Student: What stands out at this site on the target, an LprI family lysozyme inhibitor from Aeromonadaceae?

Tutor: A phenylalanine that presents its ring from a helix, among other greasy and aromatic side chains bordered by charges. Every structure and outcome we discuss comes from a model's predictions, and none has been tested in the laboratory.

Student: Here is the target: MIILGYFFASSIAMFDVKQCEKLDLTARFKCVEMLYNKSDAELNKVYKNLFSYLQNDYEGIGEPRTKYLKLAQRDWIKFRDSSCNFENPQGMGSGGEGFGVEYLTCQLEKTADRIDYLNKFNQN

And here is the starting design, an 83-residue minibinder: DEEIEKMIEELKELYKIAYEMRDIIEEKVKLADKILKEFADELSKEEKEEVEKAKKEFLKIFSYLTIFMFKIKQKINDLKNML

Structure prediction before any mutation:
């Protein structure tokens, strides 16, 4: 049965851009764009669920973990954007015709990594 | 907050405009490909190179519009989180 393998697949495998790589450039952009949109929706779901879990788990003693989750997520967004600009230094409009695909792929992969990170703390 | 929701709606309209522009650019890419395929035996080497150069420029514009659209969506999401 292959089901056990699916339980251990990371989000990076579910959002793998290899499914887009044989498409011509315009279709590849749209394919990666679609995968990013799905990953962003999943990240928002995972974050919201974790936030709610931590909020319900808080007993009123000390600083709530939700404070630090919010700070960490905000800092991660800055890290993601800075990292993708660093990895793709040609900027919009100055690179070759494929620059945007690489930038979107970076955004997608960072988002998939973040989903996996946050899932470590969820109780589902 | 009504101001944030108004900003979101304005960004959605800008996204729609960029999407329509990208569709137009994609049609130019398809036209270039059609010319190269259907007139391969009738085009000189120079003429083929000019069409390929034009296609390359359209693909750069397509890339720019795609990233512009992506950043608009990121801004919309940022604004939604302020609500």
């Amino acid at each position: 049965m292959i089901i056990l393998g699916y339980f251990f697949a990371s989000s990076i495998a579910m959002f793998d851009v290899k499914q887009c790589e044989k498409l011509d450039l315009t279709a590849r952009f749209k394919c990666v764009e679609m995968l990013y949109n799905k990953s962003d929706a999943e990240l928002n779901k995972v974050y919201k669920n974790l936030f709610s879990y931590l909020q319900n788990d808080y007993e009123g003693i000390g600083e709530p973990r939700t404070k630090y989750l919010k700070l960490a997520q905000r800092d991660w967004i800055k890290f993601r954007d800075s990292s993708c600009n660093f990895e793709n230094p040609q900027g919009m409009g100055s690179g070759g015709e494929g620059f945007g695909v690489e930038y979107l792929t970076c955004q997608l992969e960072k988002t998939a990594d973040r989903i996996d990170y946050l899932n470590k703390f969820n109780q589902n | 907050d009504e101001e944030i929701e108004k900003m979101i709606e304005e960004l959605k309209e800008l996204y729609k405009i960029a999407y329509e522009m990208r569709d137009i650019i994609e049609e130019k890419v398809k036209l270039a490909d059609k010319i190269l395929k259907e007139f391969a035996d009738e085009l000189s080497k120079e003429e083929k190179e000019e069409v390929e150069k034009a296609k390359k420029e359209f693909l750069k514009i397509f890339s720019y519009l795609t990233i512009f659209m992506f950043k608009i969506k990121q801004k919309i999401n940022d604004l939604k989180n302020m609500l």

How do they meet?

Tutor: Mostly through the binder's second helix. Its Phe62, Ser63 and Thr66 surround that ring, the target's Phe29, and its Phe70 lies farther along the site. The binder's first helix adds salt bridges. Each trial edits the incumbent, the best design so far, which at first is the starting one.

Student: The first trial is Tyr64Thr, on the second helix, where the tyrosine has no lasting contact with the target. What happens?

Tutor: Predicted binding is unchanged, so the incumbent stays. Threonine makes no lasting contact either. The binder's Lys60 and Lys71 pick up contacts, without evident benefit.

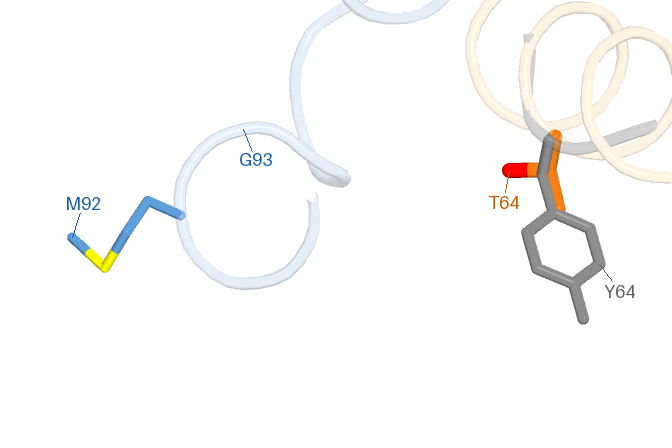
Tyr64Thr near the target's Met92 and Gly93, with the old side chain gray, the new one orange and target residues blue. Here and below, any dashes link polar atoms that lie close in one sampled model; the text counts only contacts that most of the models share.

Student: What about Phe62Val? That ring rests against the target's Thr26 and Phe29.

Tutor: It ranks worse and is dropped. Valine still touches Phe29 but loses Thr26, while neighboring contacts rearrange. A short, branched side chain probably cannot cover the surface that the ring spans.

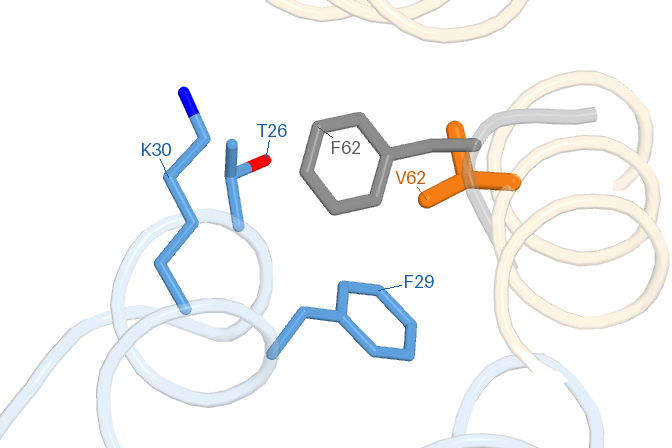
Phe62Val with the target's Thr26, Phe29 and Lys30.

Student: Next is Lys71Trp, replacing a lysine that only grazes the target's Tyr103.

Tutor: The two designs rank about level, and lysine stays. Tryptophan lies against the target's Asp81 and Tyr103, and the binder's Gln74 gains hydrogen bonds to Tyr36 and Arg80. Those added contacts do not explain the flat result.

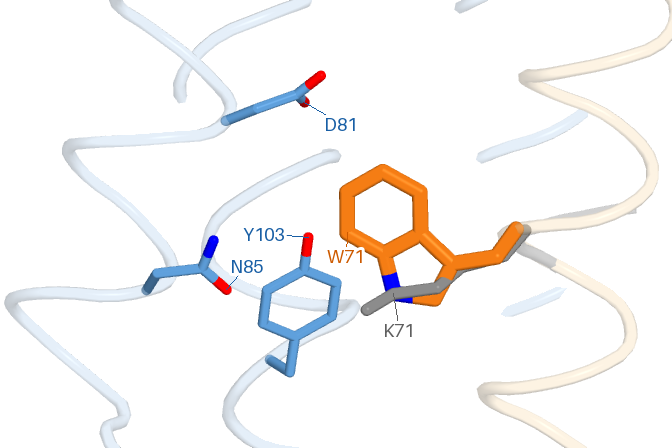
Lys71Trp with the target's Asp81, Asn85 and Tyr103.

Student: And Phe68Tyr, where the phenylalanine has no steady hold on the target?

Tutor: There is no real change by the score, so it is not kept. Tyrosine also stays out of contact, and its added hydroxyl apparently finds no partner across the interface.

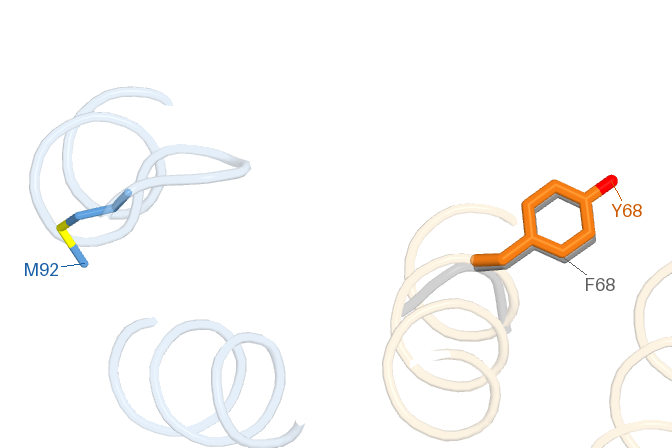
Phe68Tyr near the target's Met92.

Student: Tyr64Lys puts a charge in place of that unengaged tyrosine. How does it fare?

Tutor: It ranks about the same, and the incumbent stands. Lysine forms no lasting contact. With aromatic, small polar and charged residues all alike here, the position seems to contribute little.

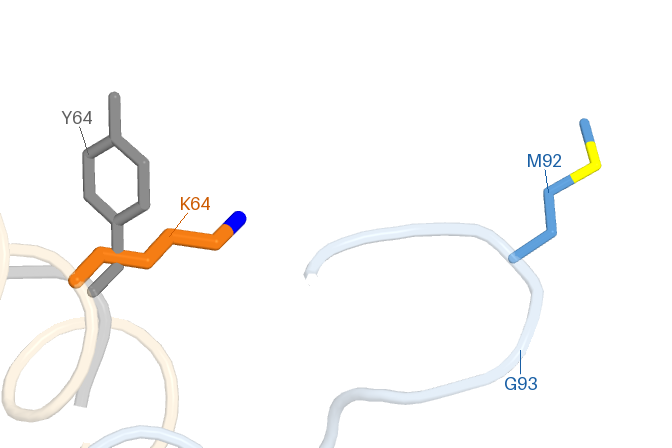
Tyr64Lys near the target's Met92 and Gly93.

Student: Thr66Ser removes a methyl group from a residue that touches the target's Phe29. What follows?

Tutor: Predicted binding is improved, and this becomes the incumbent. Serine keeps the Phe29 contact. The binder's Ser63 leaves that ring and gains a hydrogen bond to the backbone of the target's Glu97, while the binder's Ile67 loses the target's Leu104. Perhaps the smaller residue lets the helix settle more comfortably.

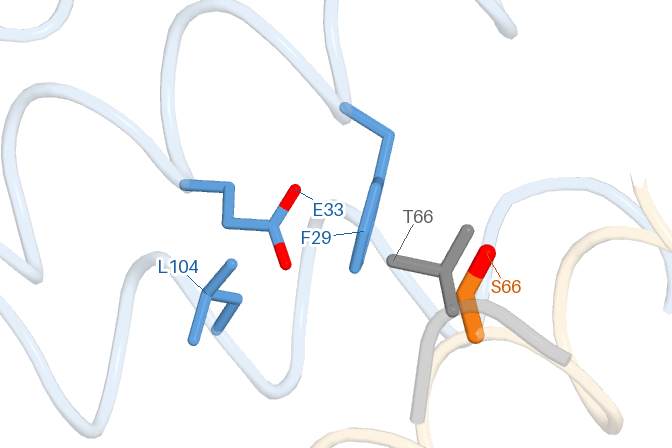
Thr66Ser with the target's Phe29, Glu33 and Leu104.

Student: Now Arg22Glu, Phe62Ile and Gln74Lys come together. Arg22, on the first helix, brushes the target's Phe29, Lys30 and Glu33. Phe62 lies on Thr26 and Phe29, and Gln74 lightly touches Tyr36, Arg80, Asp81 and Gln107.

Tutor: The combination ranks far worse and is discarded. Neither Glu22 nor Ile62 holds a steady contact. Lys74 forms a salt bridge with the target's Asp81 and a hydrogen bond with Gln107, but sits near the positive Arg80. Losing the ring at 62 is a plausible cause, given the valine result, though no edit can be singled out.

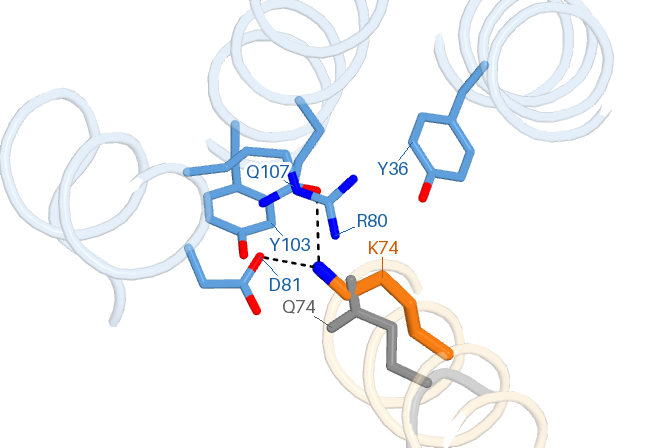
Gln74Lys with the target's Tyr36, Arg80, Asp81, Tyr103 and Gln107.

Student: What does Phe62Trp do to that contact with the target's Thr26 and Phe29?

Tutor: This design is predicted to bind more tightly and takes over as incumbent. Tryptophan keeps both partners, and its broader ring probably covers them more fully, consistent with valine doing poorly. Elsewhere the binder's Gln74 gains a hydrogen bond to the target's Tyr36, while the binder's Ser63 loses one to the backbone of Gly100.

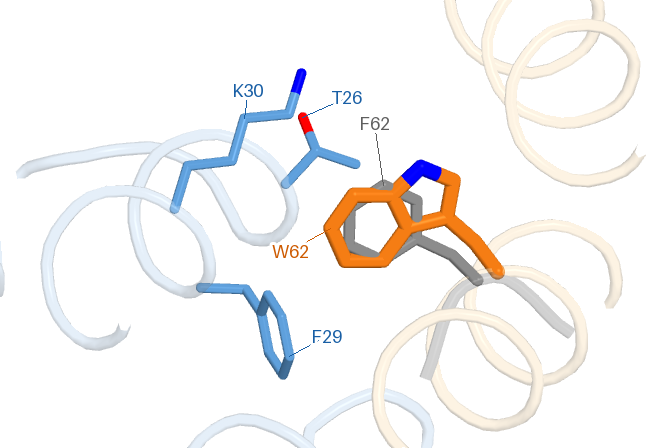
Phe62Trp with the target's Thr26, Phe29 and Lys30.

Student: Then comes Leu59Asp, on the second helix. The leucine nestles against the target's Leu25 and Glu97.

Tutor: Predicted binding is reduced, so leucine stays. Aspartate touches the same residues, but brings a negative charge close to Glu97. Repulsion, along with a poorer match to the greasy Leu25, is the likely cost.

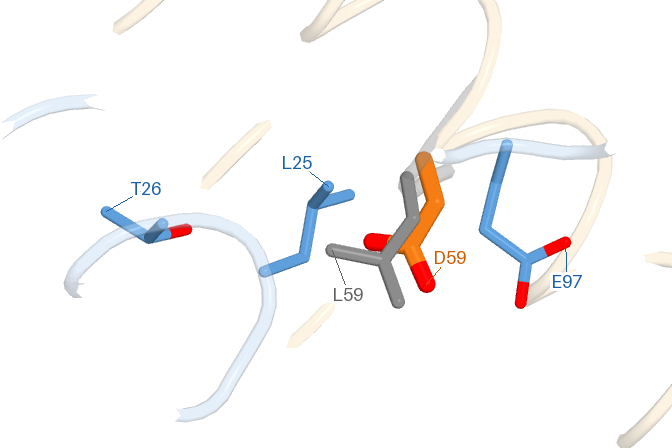
Leu59Asp with the target's Leu25, Thr26 and Glu97.

Student: How about Met21Lys, Asn77Lys and Met82Glu together? Neither methionine has a steady target contact, and Asn77, late in the second helix, just reaches the target's Asp40.

Tutor: The result is superior by the score, and all three edits carry forward. Lys77 makes a salt bridge with the target's Asp40 and a hydrogen bond with Asn44, and the binder's Lys71 gains a hydrogen bond to Asn85. Lys21 and Glu82 stay out of contact. The new charge pair is an appealing explanation, but this trial cannot separate the edits.

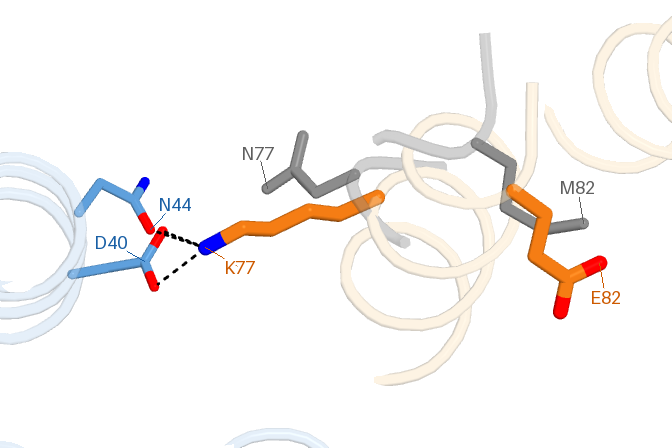
Asn77Lys and Met82Glu with the target's Asp40 and Asn44.

Student: Leu14Lys changes a first-helix residue with no regular target contact. Does it matter?

Tutor: The ranking hardly moves, and leucine is retained. Lysine is also away from the target, which probably explains the indifference.

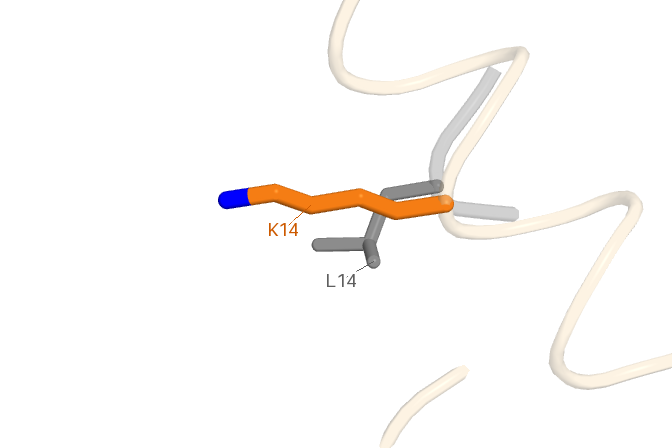
Leu14Lys, with no target residue close enough to be drawn.

Student: Next are Lys60Asp, Phe70Tyr and Asp78Tyr. Lys60 leans on the target's loop at Gly96 and Glu97, Phe70 sits among Tyr36, Tyr103, Leu104 and Gln107, and Asp78 has no steady partner.

Tutor: Together they rank worse, and none is kept. Tyr70 retains the ring's neighbors and adds hydrogen bonds to Tyr36 and Gln107. Asp60 shifts along the loop, bonding to the backbone of Gly95 and Gly96, and Tyr78 stays unengaged. Meanwhile the binder's Leu59 and Ser63 lose the target's Glu97, and its Gln74 loses the bond to Gln107. The new bonds may just displace useful ones, but the blame cannot be assigned to one edit.

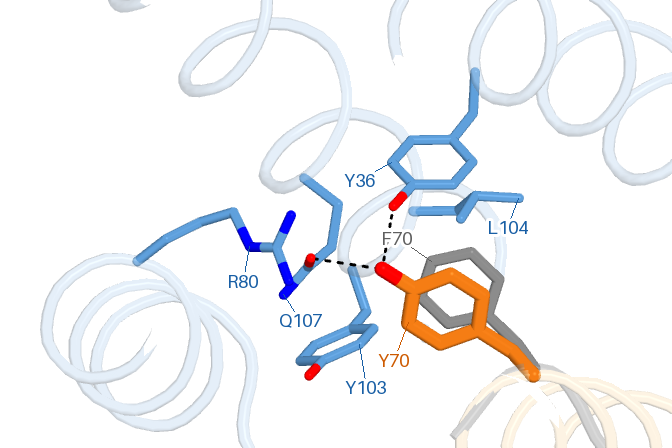
Phe70Tyr with the target's Tyr36, Arg80, Tyr103, Leu104 and Gln107.

Student: And Ser63Tyr? The serine hydrogen-bonds to the backbone of the target's Glu97 and touches Phe99.

Tutor: The model expects weaker binding, so serine stays. Tyrosine bonds to the backbone of the target's Leu25 instead, and lies against Leu25, Phe29 and Phe99. The binder's Leu59 and Lys60 both lose Glu97, suggesting that the bulky ring pushes the helix and that loop apart.

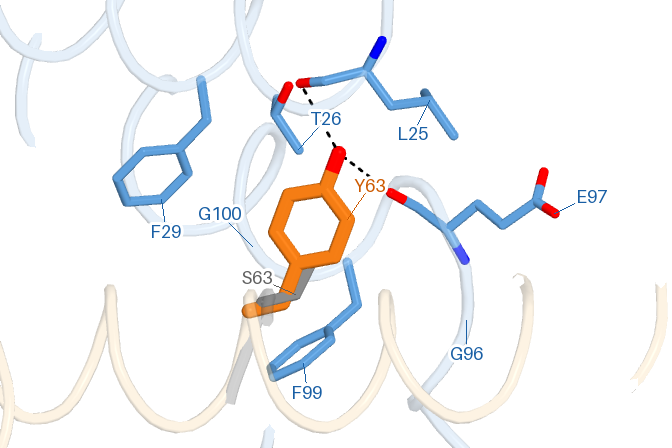
Ser63Tyr with the target's Leu25, Thr26, Phe29, Gly96, Glu97, Phe99 and Gly100.

Student: Gln74Phe replaces a glutamine that now hydrogen-bonds to the target's Tyr36 and Gln107. What is the verdict?

Tutor: It is inferior by the score and is set aside. Phenylalanine touches both residues but cannot make those bonds, and the binder's Lys77 loses its bond to the target's Asn44. This spot appears to suit a neutral polar side chain.

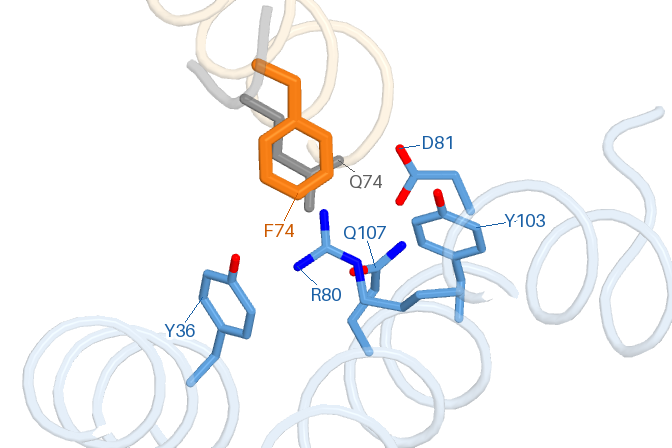
Gln74Phe with the target's Tyr36, Arg80, Asp81, Tyr103 and Gln107.

Student: What of Phe70Lys, at the ring surrounded by the target's Tyr36, Tyr103, Leu104 and Gln107?

Tutor: It ranks far worse, and phenylalanine remains. The model cannot place this binder on the target with confidence, so there are no new contacts to describe. Presumably a flexible, charged side chain is a poor substitute for a ring in this largely hydrophobic hollow.

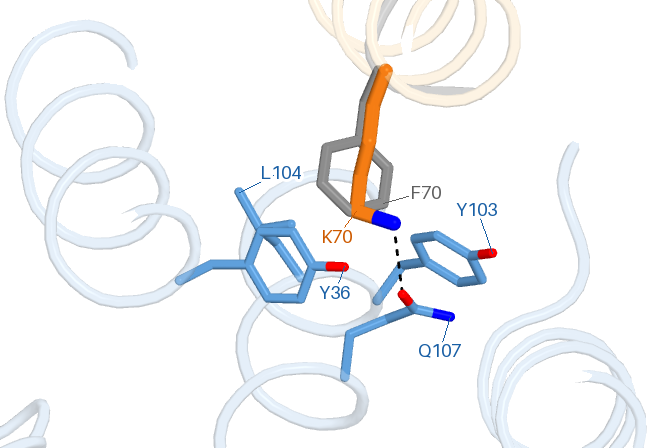
Phe70Lys with the target's Tyr36, Tyr103, Leu104 and Gln107.

Student: Then Asp78Met, where the aspartate makes no lasting contact with the target?

Tutor: Predicted binding is essentially unchanged, and the incumbent holds. Methionine only skims the target's Ile77, probably too lightly to help. The binder's Gln74 and Lys77 lose their hydrogen bonds to Gln107 and Asn44 at no clear cost, so neither bond looks indispensable.

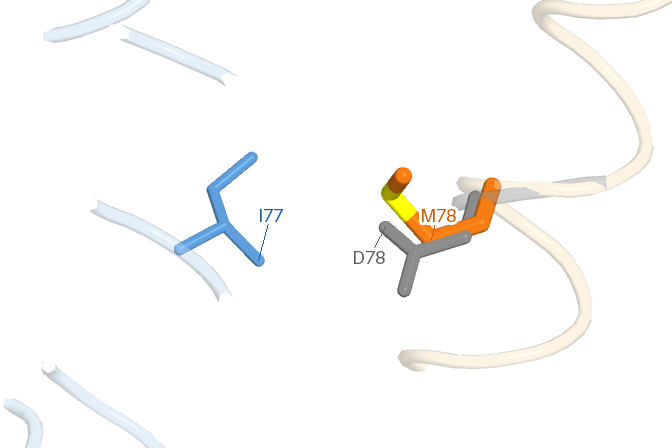
Asp78Met with the target's Ile77.

Student: How does Ser66Trp do, given that the serine sits against the target's Phe29?

Tutor: It is predicted to bind more weakly and is not adopted. Tryptophan touches the target's Phe29, Lys30 and Glu33, and hydrogen-bonds to Glu33, but the salt bridge from the binder's Glu26 to Lys30 disappears. Since serine also outranks threonine, space here is probably limited.

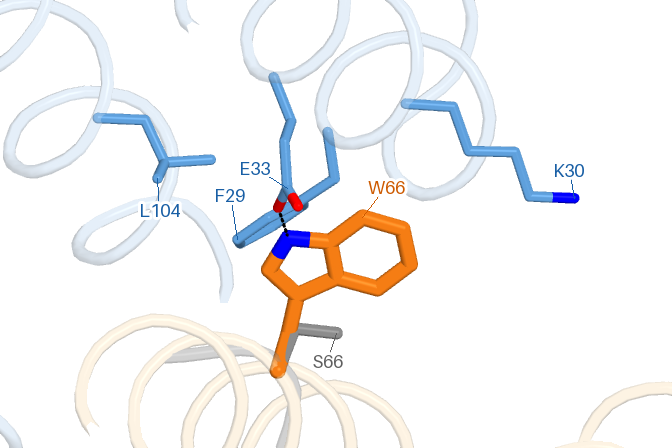
Ser66Trp with the target's Phe29, Lys30, Glu33 and Leu104.

Student: Which design is best overall?

Tutor: The one carrying Thr66Ser, Phe62Trp, Met21Lys, Asn77Lys and Met82Glu. It ranks far better than the start, and its interface is predicted with confidence.

Its sequence is: DEEIEKMIEELKELYKIAYEKRDIIEEKVKLADKILKEFADELSKEEKEEVEKAKKEFLKIWSYLSIFMFKIKQKIKDLKNEL

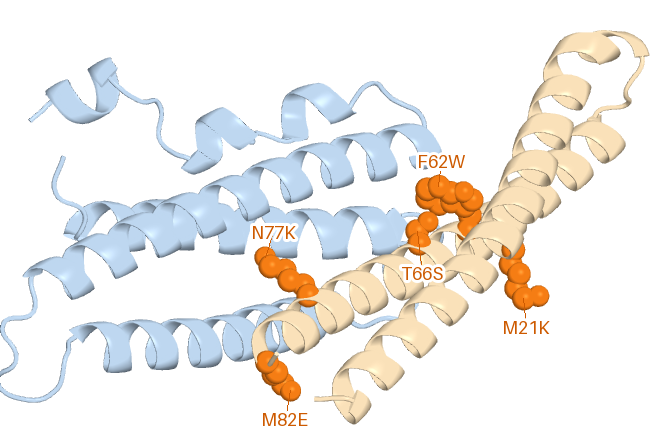
The whole final complex, with the target pale blue, the binder pale orange and side chains that differ from the start as orange spheres.

Student: So what does this target want from a binder?

Tutor: The predictions favor a helix anchored by aromatic rings: tryptophan at binder position 62, over the target's Thr26 and Phe29, and phenylalanine at 70, among Tyr36, Tyr103, Leu104 and Gln107. Between them they favor small residues, with serine at 63 beside the target's Glu97 loop and at 66 against Phe29.

Toward the ends, they favor leucine at 59 against the target's Leu25, and glutamine at 74 as a hydrogen-bond partner for Tyr36 and Gln107. Lysine at 77 suits the target's Asp40, although its benefit is seen only alongside other edits. Binder positions 14, 64, 68, 71 and 78 tolerate the single edits tried.

By these predictions, avoid a small branched residue at 62, a charge in the hollow at 70, an acid at 59 beside the target's Glu97, and large rings at 63, 66 or 74, even where they add contacts.